# Mutating a nanobody against a RING-type E3 ubiquitin transferase

The target is a RING-type E3 ubiquitin transferase from *Emiliania huxleyi*, possibly a single domain of it.

Target sequence: PELLAQLQCPLSLEIMTDPVMNASGQTYERSAIEKWYSMGKRTDPMTGVVLEHTNLVPNVALRSM

Starting nanobody (VHH): QVQLVESGGGLVQAGGSLRLSCAASGFTSSRLTLWWYRQAPGKEREWVAAIISSSGRTWYADSVKGRFTISRDNAKNTVYLQMNSLKPEDTAVYYCNVLEVLPDLNFERYWGQGTQVTVSA

A model of the two together, with the target as the first chain:
């Protein structure tokens, strides 16, 4: 239960199957954060900080779990 | 109609505590992430804390870790921010924010009107 909650995406509210990290270092489900960017947003959804880029990097630690 | 109402702000001396509340109504689901932000005069809005309604998973900005605690009461659709060891630099208007997740990963975001917190030296 606690482990599953740690895998929950703050955007999709689902257990992440493809966790990725954005330029702010925050982790989201790939489909959810890609949707956020596709709406024209260049901010980190969590912090509101304007991002230098929208590239995404797999979160290897969460994938190993 | 979606409504967010903050309360609990006020004037307090440094080192003191305040508890903010944000009552959320008008939502049709529990698919919510609830947030606190703050904005000091002349500064950009700054994120403070977040909580997922369903799981209770939390995040905090580095500037408030160990001093502030976010919590929620799902039966009342209310989120709280317990602020301890307050500092003058915590002075700001505090806003609650709700991000509702709709079908097909459509997001709706709602802001409250804000509540003033003033911390005197």
């Amino acid at each position: 239960p606690e482990l599953l909650a740690q895998l929950q995406c703050p955007l999709s509210l689902e257990i992440m199957t493809d966790p990725v990290m954005n330029a702010s270092g925050q982790t989201y489900e790939r489909s959810a954060i890609e949707k956020w960017y596709s709406m024209g947003k260049r901010t980190d959804p969590m912090t509101g900080v304007v991002l230098e880029h929208t590239n995404l990097v797999p979160n290897v630690a969460l994938r190993s779990m | 109609q979606v409504q967010l109402v903050e309360s609990g702000g006020g004037l307090v001396q440094a080192g003191g505590s305040l508890r903010l509340s944000c009552a959320a109504s008008g939502f049709t689901s529990s698919r919510l992430t609830l947030w606190w932000y703050r904005q000091a005069p002349g500064k950009e809005r700054e994120w403070v804390a977040a909580i997922i309604s369903s799981s209770g998973r939390t995040w905090y900005a580095d500037s408030v870790k160990g001093r502030f605690t976010i919590s929620r009461d799902n039966a009342k659709n209310t989120v709280y921010l317990q602020m301890n060891s307050l500092k003058p630099e915590d002075t700001a208007v505090y806003y609650c924010n709700v991000l509702e997740v709709l079908p097909d990963l459509n997001f709706e975001r709602y802001w409250g009107q804000g509540t003033q917190v003033t911390v005197s030296a």

The site includes the target's loop residues Pro10 to Glu14 and Pro45 to Gly48, and a helical surface bearing Ser31, Ala32, Lys35, Trp36 and Met39.

Numbering is sequential along each chain, and residues below belong to the nanobody unless marked as the target's. All structures and binding effects are computed, so experiments might show something different.

## Step 1

How does S55N+F107W compare with the starting design?

Result: Predicted affinity rises, and this becomes the current lead. In CDR3, Trp107 keeps phenylalanine's packing on target Leu11 and Trp36, reaches target Lys35 and Met39, and hydrogen-bonds to the target's Leu11 backbone. In CDR2, Asn55 retains the bond to target Gln8 and adds contact with target Ala5. Either mutation could be responsible.

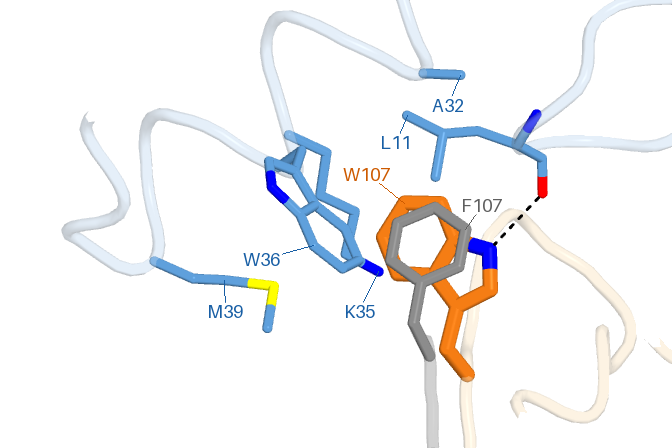
F107W, with the old side chain gray, the new one orange, and target Leu11, Ala32, Lys35, Trp36 and Met39 blue. The close-ups each come from a single predicted structure, whose polar contacts are dashed; the text counts only contacts that most of the models share.

## Step 2

What does R31Y do in CDR1?

Result: Computed binding goes down. Tyrosine still rests against target Leu13 but loses arginine's salt bridge to target Glu14 and its bond to the target's Ser12 backbone. This acidic spot probably prefers a positively charged donor.

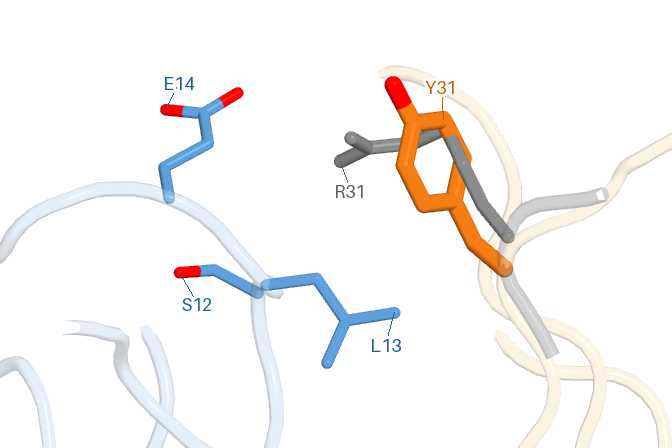
R31Y beside target Ser12, Leu13 and Glu14.

## Step 3

How does L32I+T33Y+V101I fare?

Result: It is strongly disfavored by the calculation. In the current lead, Thr33 contacts target Met46, Val101 sits against target Ser12 and Leu13, and Leu32 only grazes the target. Larger side chains may crowd the interface, but the mutant cannot be placed reliably enough to tell.

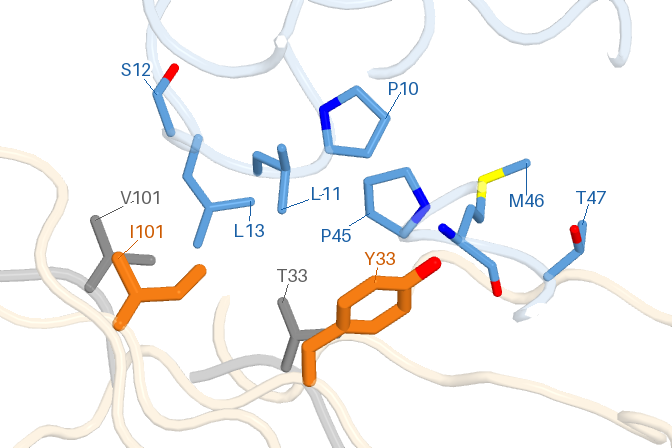
T33Y+V101I near target Ser12, Leu13 and Met46.

## Step 4

What follows from L32F+L105Q?

Result: Predicted affinity falls. In CDR3, Leu105 lies against target Ser12, Ser31 and Ala32. Glutamine hydrogen-bonds to target Ser31 but leaves target Ser12, while CDR1 position 32 stays peripheral. Lost nonpolar packing is a plausible cause, though the pair does not isolate it.

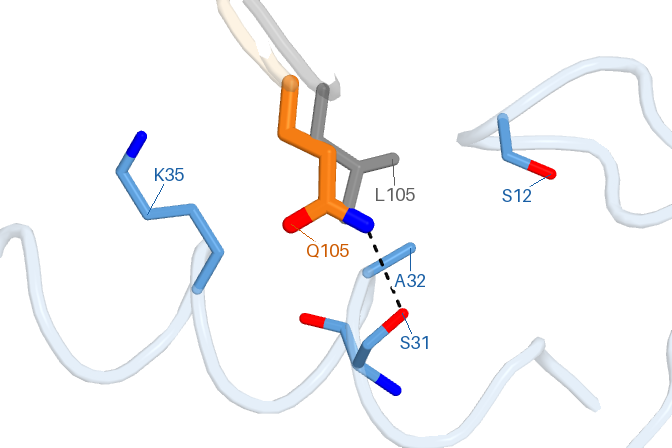
L105Q among target Ser12, Ser31, Ala32 and Lys35.

## Step 5

Does W35Y in CDR1 help or hurt?

Result: Computed binding goes up, and Tyr35 joins the current lead. Both rings contact target Met46, but the hydrogen bond moves from that residue's backbone to the backbone of target Pro45. The tyrosine hydroxyl may meet this loop at a better angle.

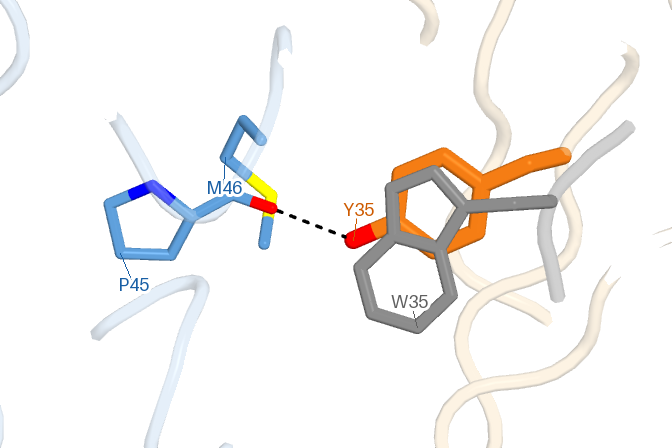
W35Y beside target Pro45 and Met46.

## Step 6

What is the effect of L32F+L105I?

Result: The calculation disfavors it. Ile105 touches target Lys35 in place of target Ser12, Ser31 and Ala32, and Tyr35 loses its hydrogen bond. Phe32 remains marginal. Branching close to the backbone may give isoleucine an unsuitable shape here.

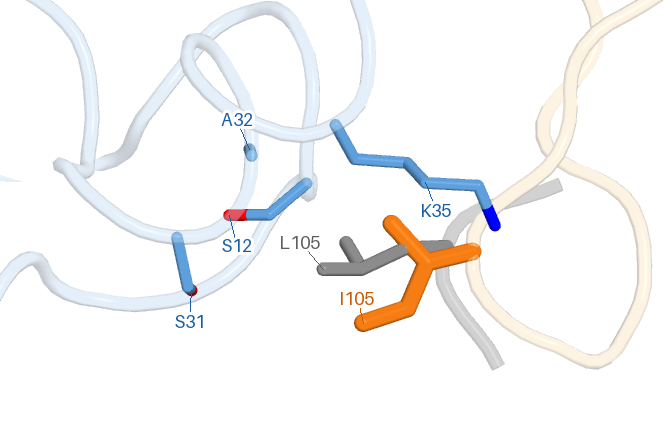
L105I with target Ser12, Ser31, Ala32 and Lys35.

## Step 7

What happens with L105H alone?

Result: Predicted affinity falls. Histidine lies along target Ser31, Ala32 and Lys35 but gives up target Ser12. This suggests that position 105 works best when it bridges the helix and the loop.

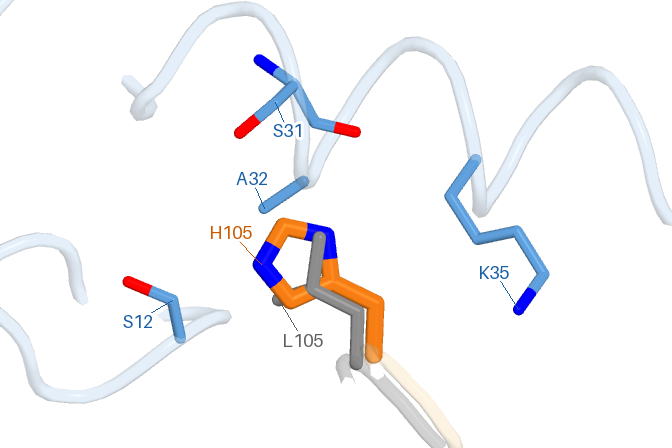
L105H near target Ser12, Ser31, Ala32 and Lys35.

## Step 8

How does R57K+W59L+W107F compare with the current lead?

Result: Computed binding goes down sharply. In CDR2, Leu59 loses tryptophan's contact with target Pro10 and its bond to target Gln26, and Lys57 gives up already faint contacts. Phe107 loses target Met39 and the backbone bond to target Leu11. Shrinking two large rings probably costs both surface and hydrogen-bond donors.

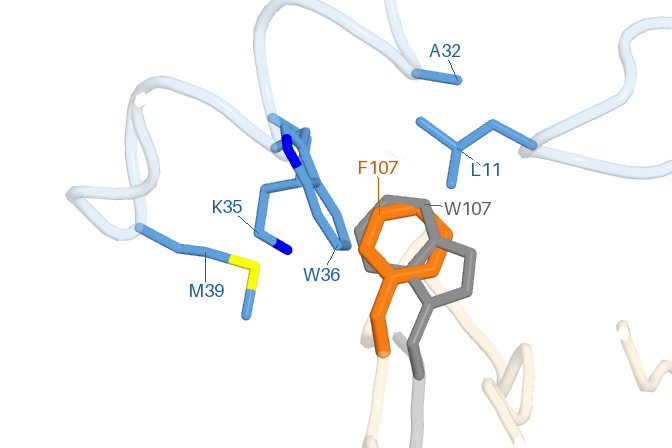
W107F beside target Leu11, Lys35, Trp36 and Met39.

## Step 9

What does T33G+V101I+L105V do?

Result: Predicted affinity falls steeply, and no dependable bound structure emerges. The three original side chains all touch the target, together covering its Met46, Ser12, Leu13, Ser31 and Ala32. V101I also appears in step 3, which makes it a suspect without proving it the cause.

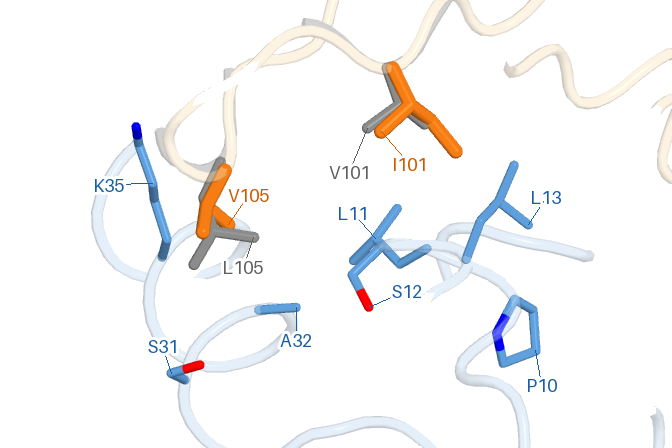
L105V+V101I near target Ser12, Leu13, Ser31 and Ala32.

## Step 10

How does L105Q fare by itself?

Result: Computed binding goes down. Glutamine again bonds to target Ser31 but lacks leucine's packing on target Ser12 and Ala32. Tyr35 and Trp59 also lose hydrogen bonds. The new polar contacts, including backbone bonds from Thr33 and Tyr37, apparently do not compensate.

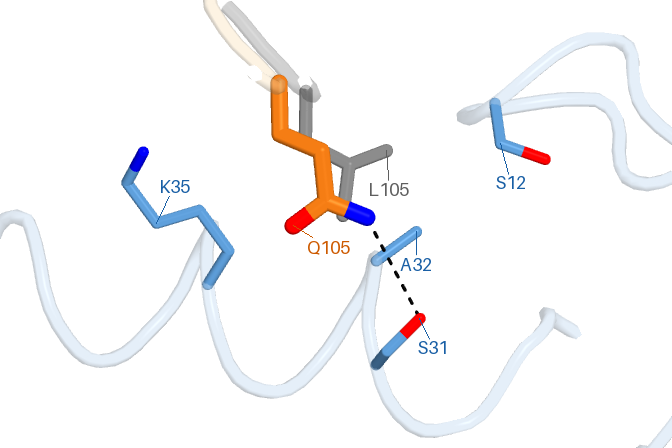
L105Q beside target Ser12, Ser31, Ala32 and Lys35.

## Step 11

What comes of S29T+W107F?

Result: The pair is disfavored by the calculation. CDR1 position 29 makes no lasting contact with either side chain. Phe107 loses target Met39 and the bond to the target's Leu11 backbone, making it the likelier cause.

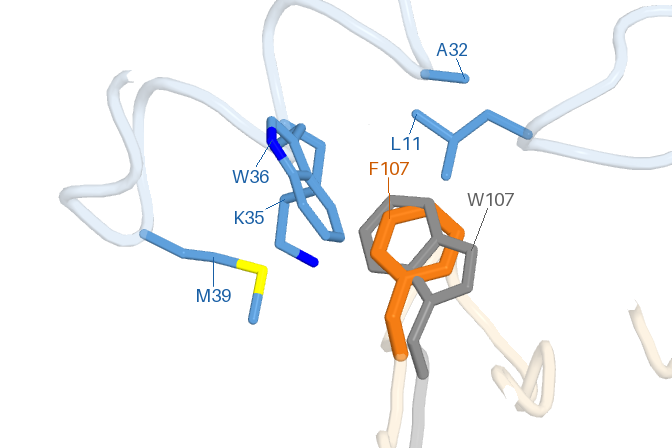
W107F near target Leu11, Lys35, Trp36 and Met39.

## Step 12

And W107F on its own?

Result: Predicted affinity falls, which isolates the value of Trp107. Phenylalanine keeps only target Leu11 and Trp36. Tryptophan probably suits this spot because its larger ring extends to target Lys35 and Met39 while its NH can bond to the target backbone.

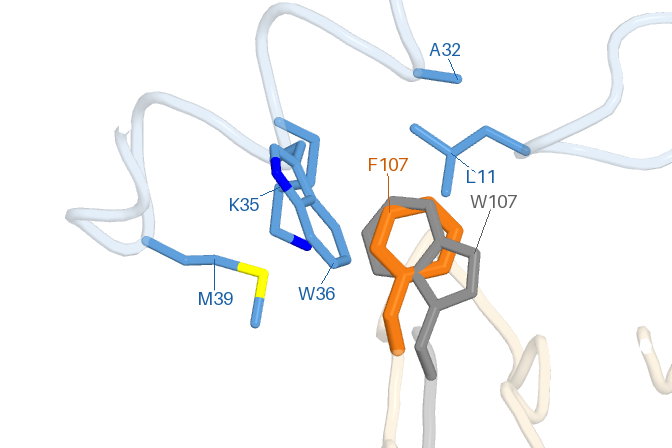
W107F with target Leu11, Lys35, Trp36 and Met39.

## Step 13

What is the effect of L105Y?

Result: Computed binding is about unchanged, and the current lead keeps leucine. Tyrosine preserves contact with target Ser12, Ser31 and Ala32, consistent with the bridging idea. Its added bond to target Ser31 and packing on target Lys35 bring no clear gain.

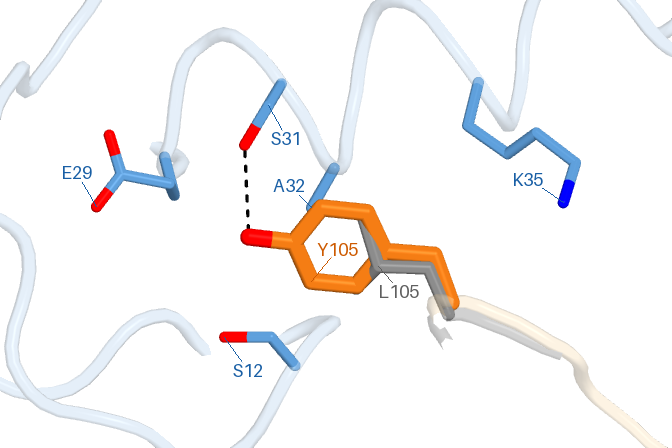
L105Y among target Ser12, Glu29, Ser31, Ala32 and Lys35.

## Step 14

How does R31L+L105E fare?

Result: Predicted affinity falls a long way. Leu31 cannot form the salt bridge to target Glu14 or the side-chain bond to target Ser12. Glu105 keeps only its backbone bond to target Lys35. Losing a charge pair and a nonpolar patch together probably explains the size of the fall.

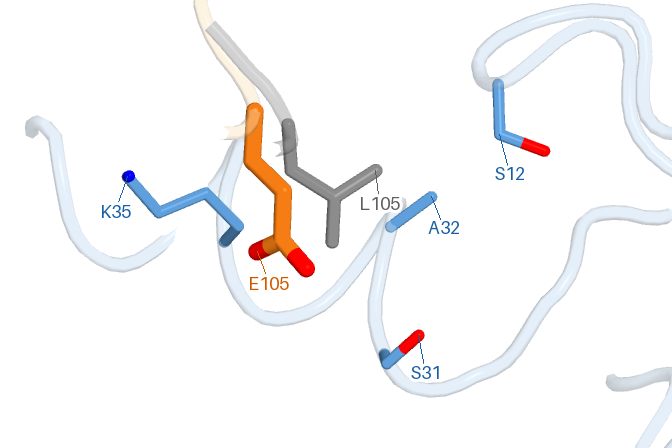
L105E near target Ser12, Ser31, Ala32 and Lys35.

## Step 15

What follows from Y35F+V101P+N106D?

Result: The calculation strongly disfavors it. Phe35 lacks the hydroxyl that bonds to target Pro45, Pro101 loses target Ser12, and Asp106 in CDR3 drops the bond to target Lys35 despite its complementary charge. Each loss may contribute.

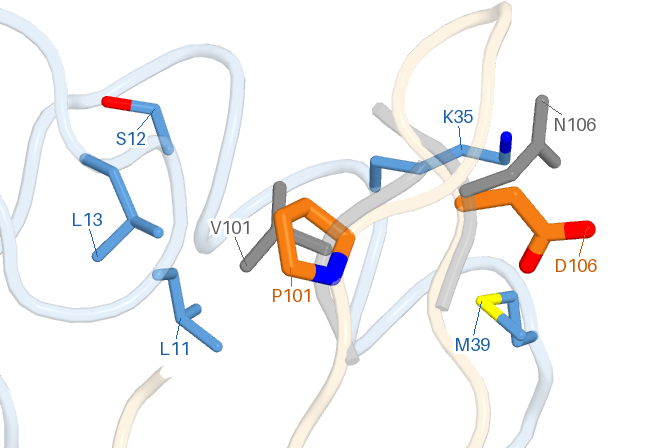
V101P+N106D with target Ser12, Leu13, Lys35 and Met39.

## Step 16

What does S30L+T33V+R109P do?

Result: Predicted affinity rises, and all three mutations enter the current lead. Val33 contacts target Met46 as threonine does, and neither Leu30 in CDR1 nor Pro109 in CDR3 steadily touches the target, although Arg109 brushes it. The contacts do not explain the gain. Valine may suit the nonpolar methionine, or proline may stiffen CDR3.

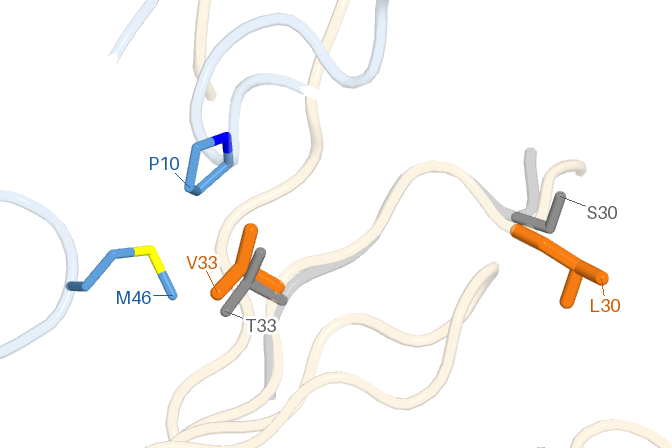
T33V+S30L with target Pro10 and Met46.

## Step 17

How does Y35R+L105Y+N106Q compare with the current lead?

Result: Computed binding goes down. Arg35 bonds to target Pro45 but loses the packing on target Met46, and neither Gln106 nor the Asp104 backbone holds target Lys35. Tyr105 repeats its contacts from step 13, where it is neutral, so the other two mutations are likelier causes.

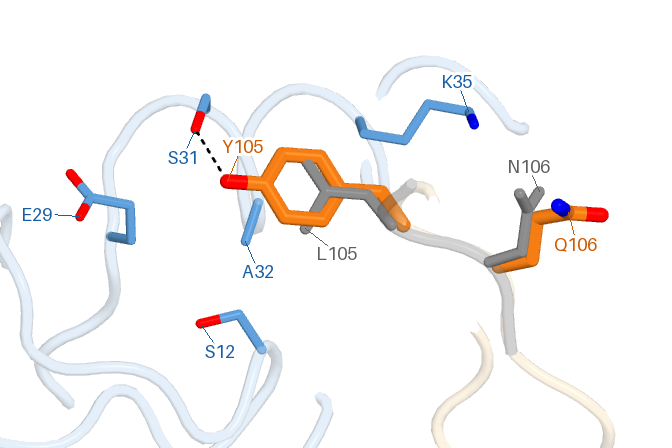
L105Y+N106Q near target Ser12, Ser31, Ala32 and Lys35.

## Step 18

What happens with N55S+V101Q?

Result: Predicted affinity falls sharply. Ser55 loses target Ala5 and the bond to target Gln8. Gln101 keeps valine's contacts and adds bonds to the backbone of target Leu11 and Ser12. Burying a larger polar group may cost more than those bonds return, but the two mutations are not separated.

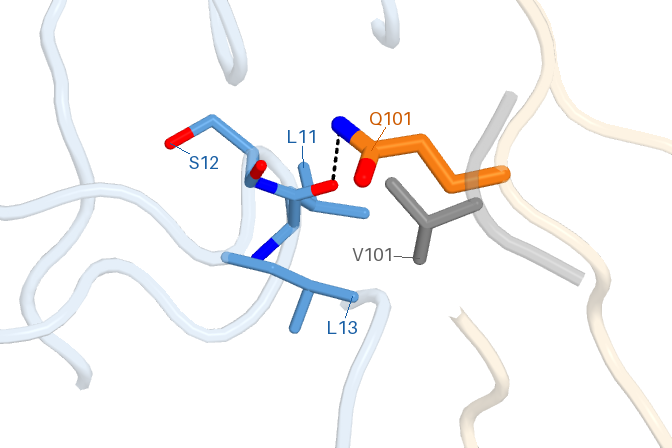
V101Q beside target Leu11, Ser12 and Leu13.

## The final design

The best design comes from step 16 and carries S30L+T33V+W35Y+S55N+F107W+R109P. Its computed binding is far above that of the start, and its modelled interface is moderately confident.

Final sequence: QVQLVESGGGLVQAGGSLRLSCAASGFTSLRLVLYWYRQAPGKEREWVAAIISSNGRTWYADSVKGRFTISRDNAKNTVYLQMNSLKPEDTAVYYCNVLEVLPDLNWEPYWGQGTQVTVSA

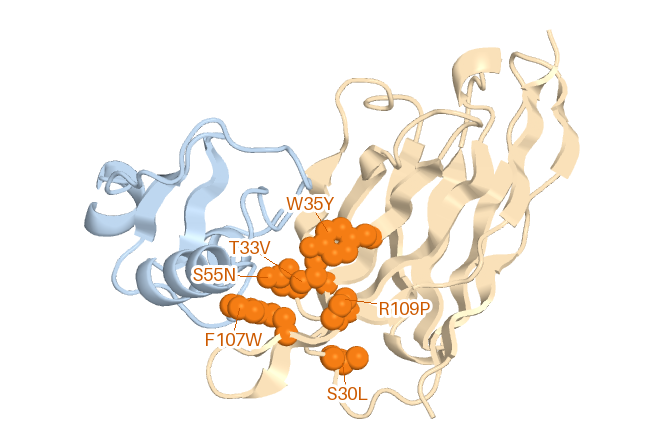
The final complex, with the target pale blue, the nanobody pale orange and the mutated side chains as orange spheres.

## What this target wants

Single mutations give the clearest evidence. The predictions favor a positive Arg31 opposite target Glu14, and aromatic donors that both pack and bond to the backbone: Tyr35 at target Pro45 and Met46, and Trp107 between target Leu11 and the helix. At position 105 they favor leucine or tyrosine, which reach target Ser12 as well as the helix, over isoleucine, histidine or glutamine.

Combined mutations suggest, less firmly, keeping compact valines at 33 and 101, a broad Trp59, and asparagines at 55 and 106 to bond with target Gln8 and Lys35. The calculation disfavors designs that shrink Trp107, remove the salt bridge or enlarge Val101, and an extra hydrogen bond alone is no reason to expect higher affinity.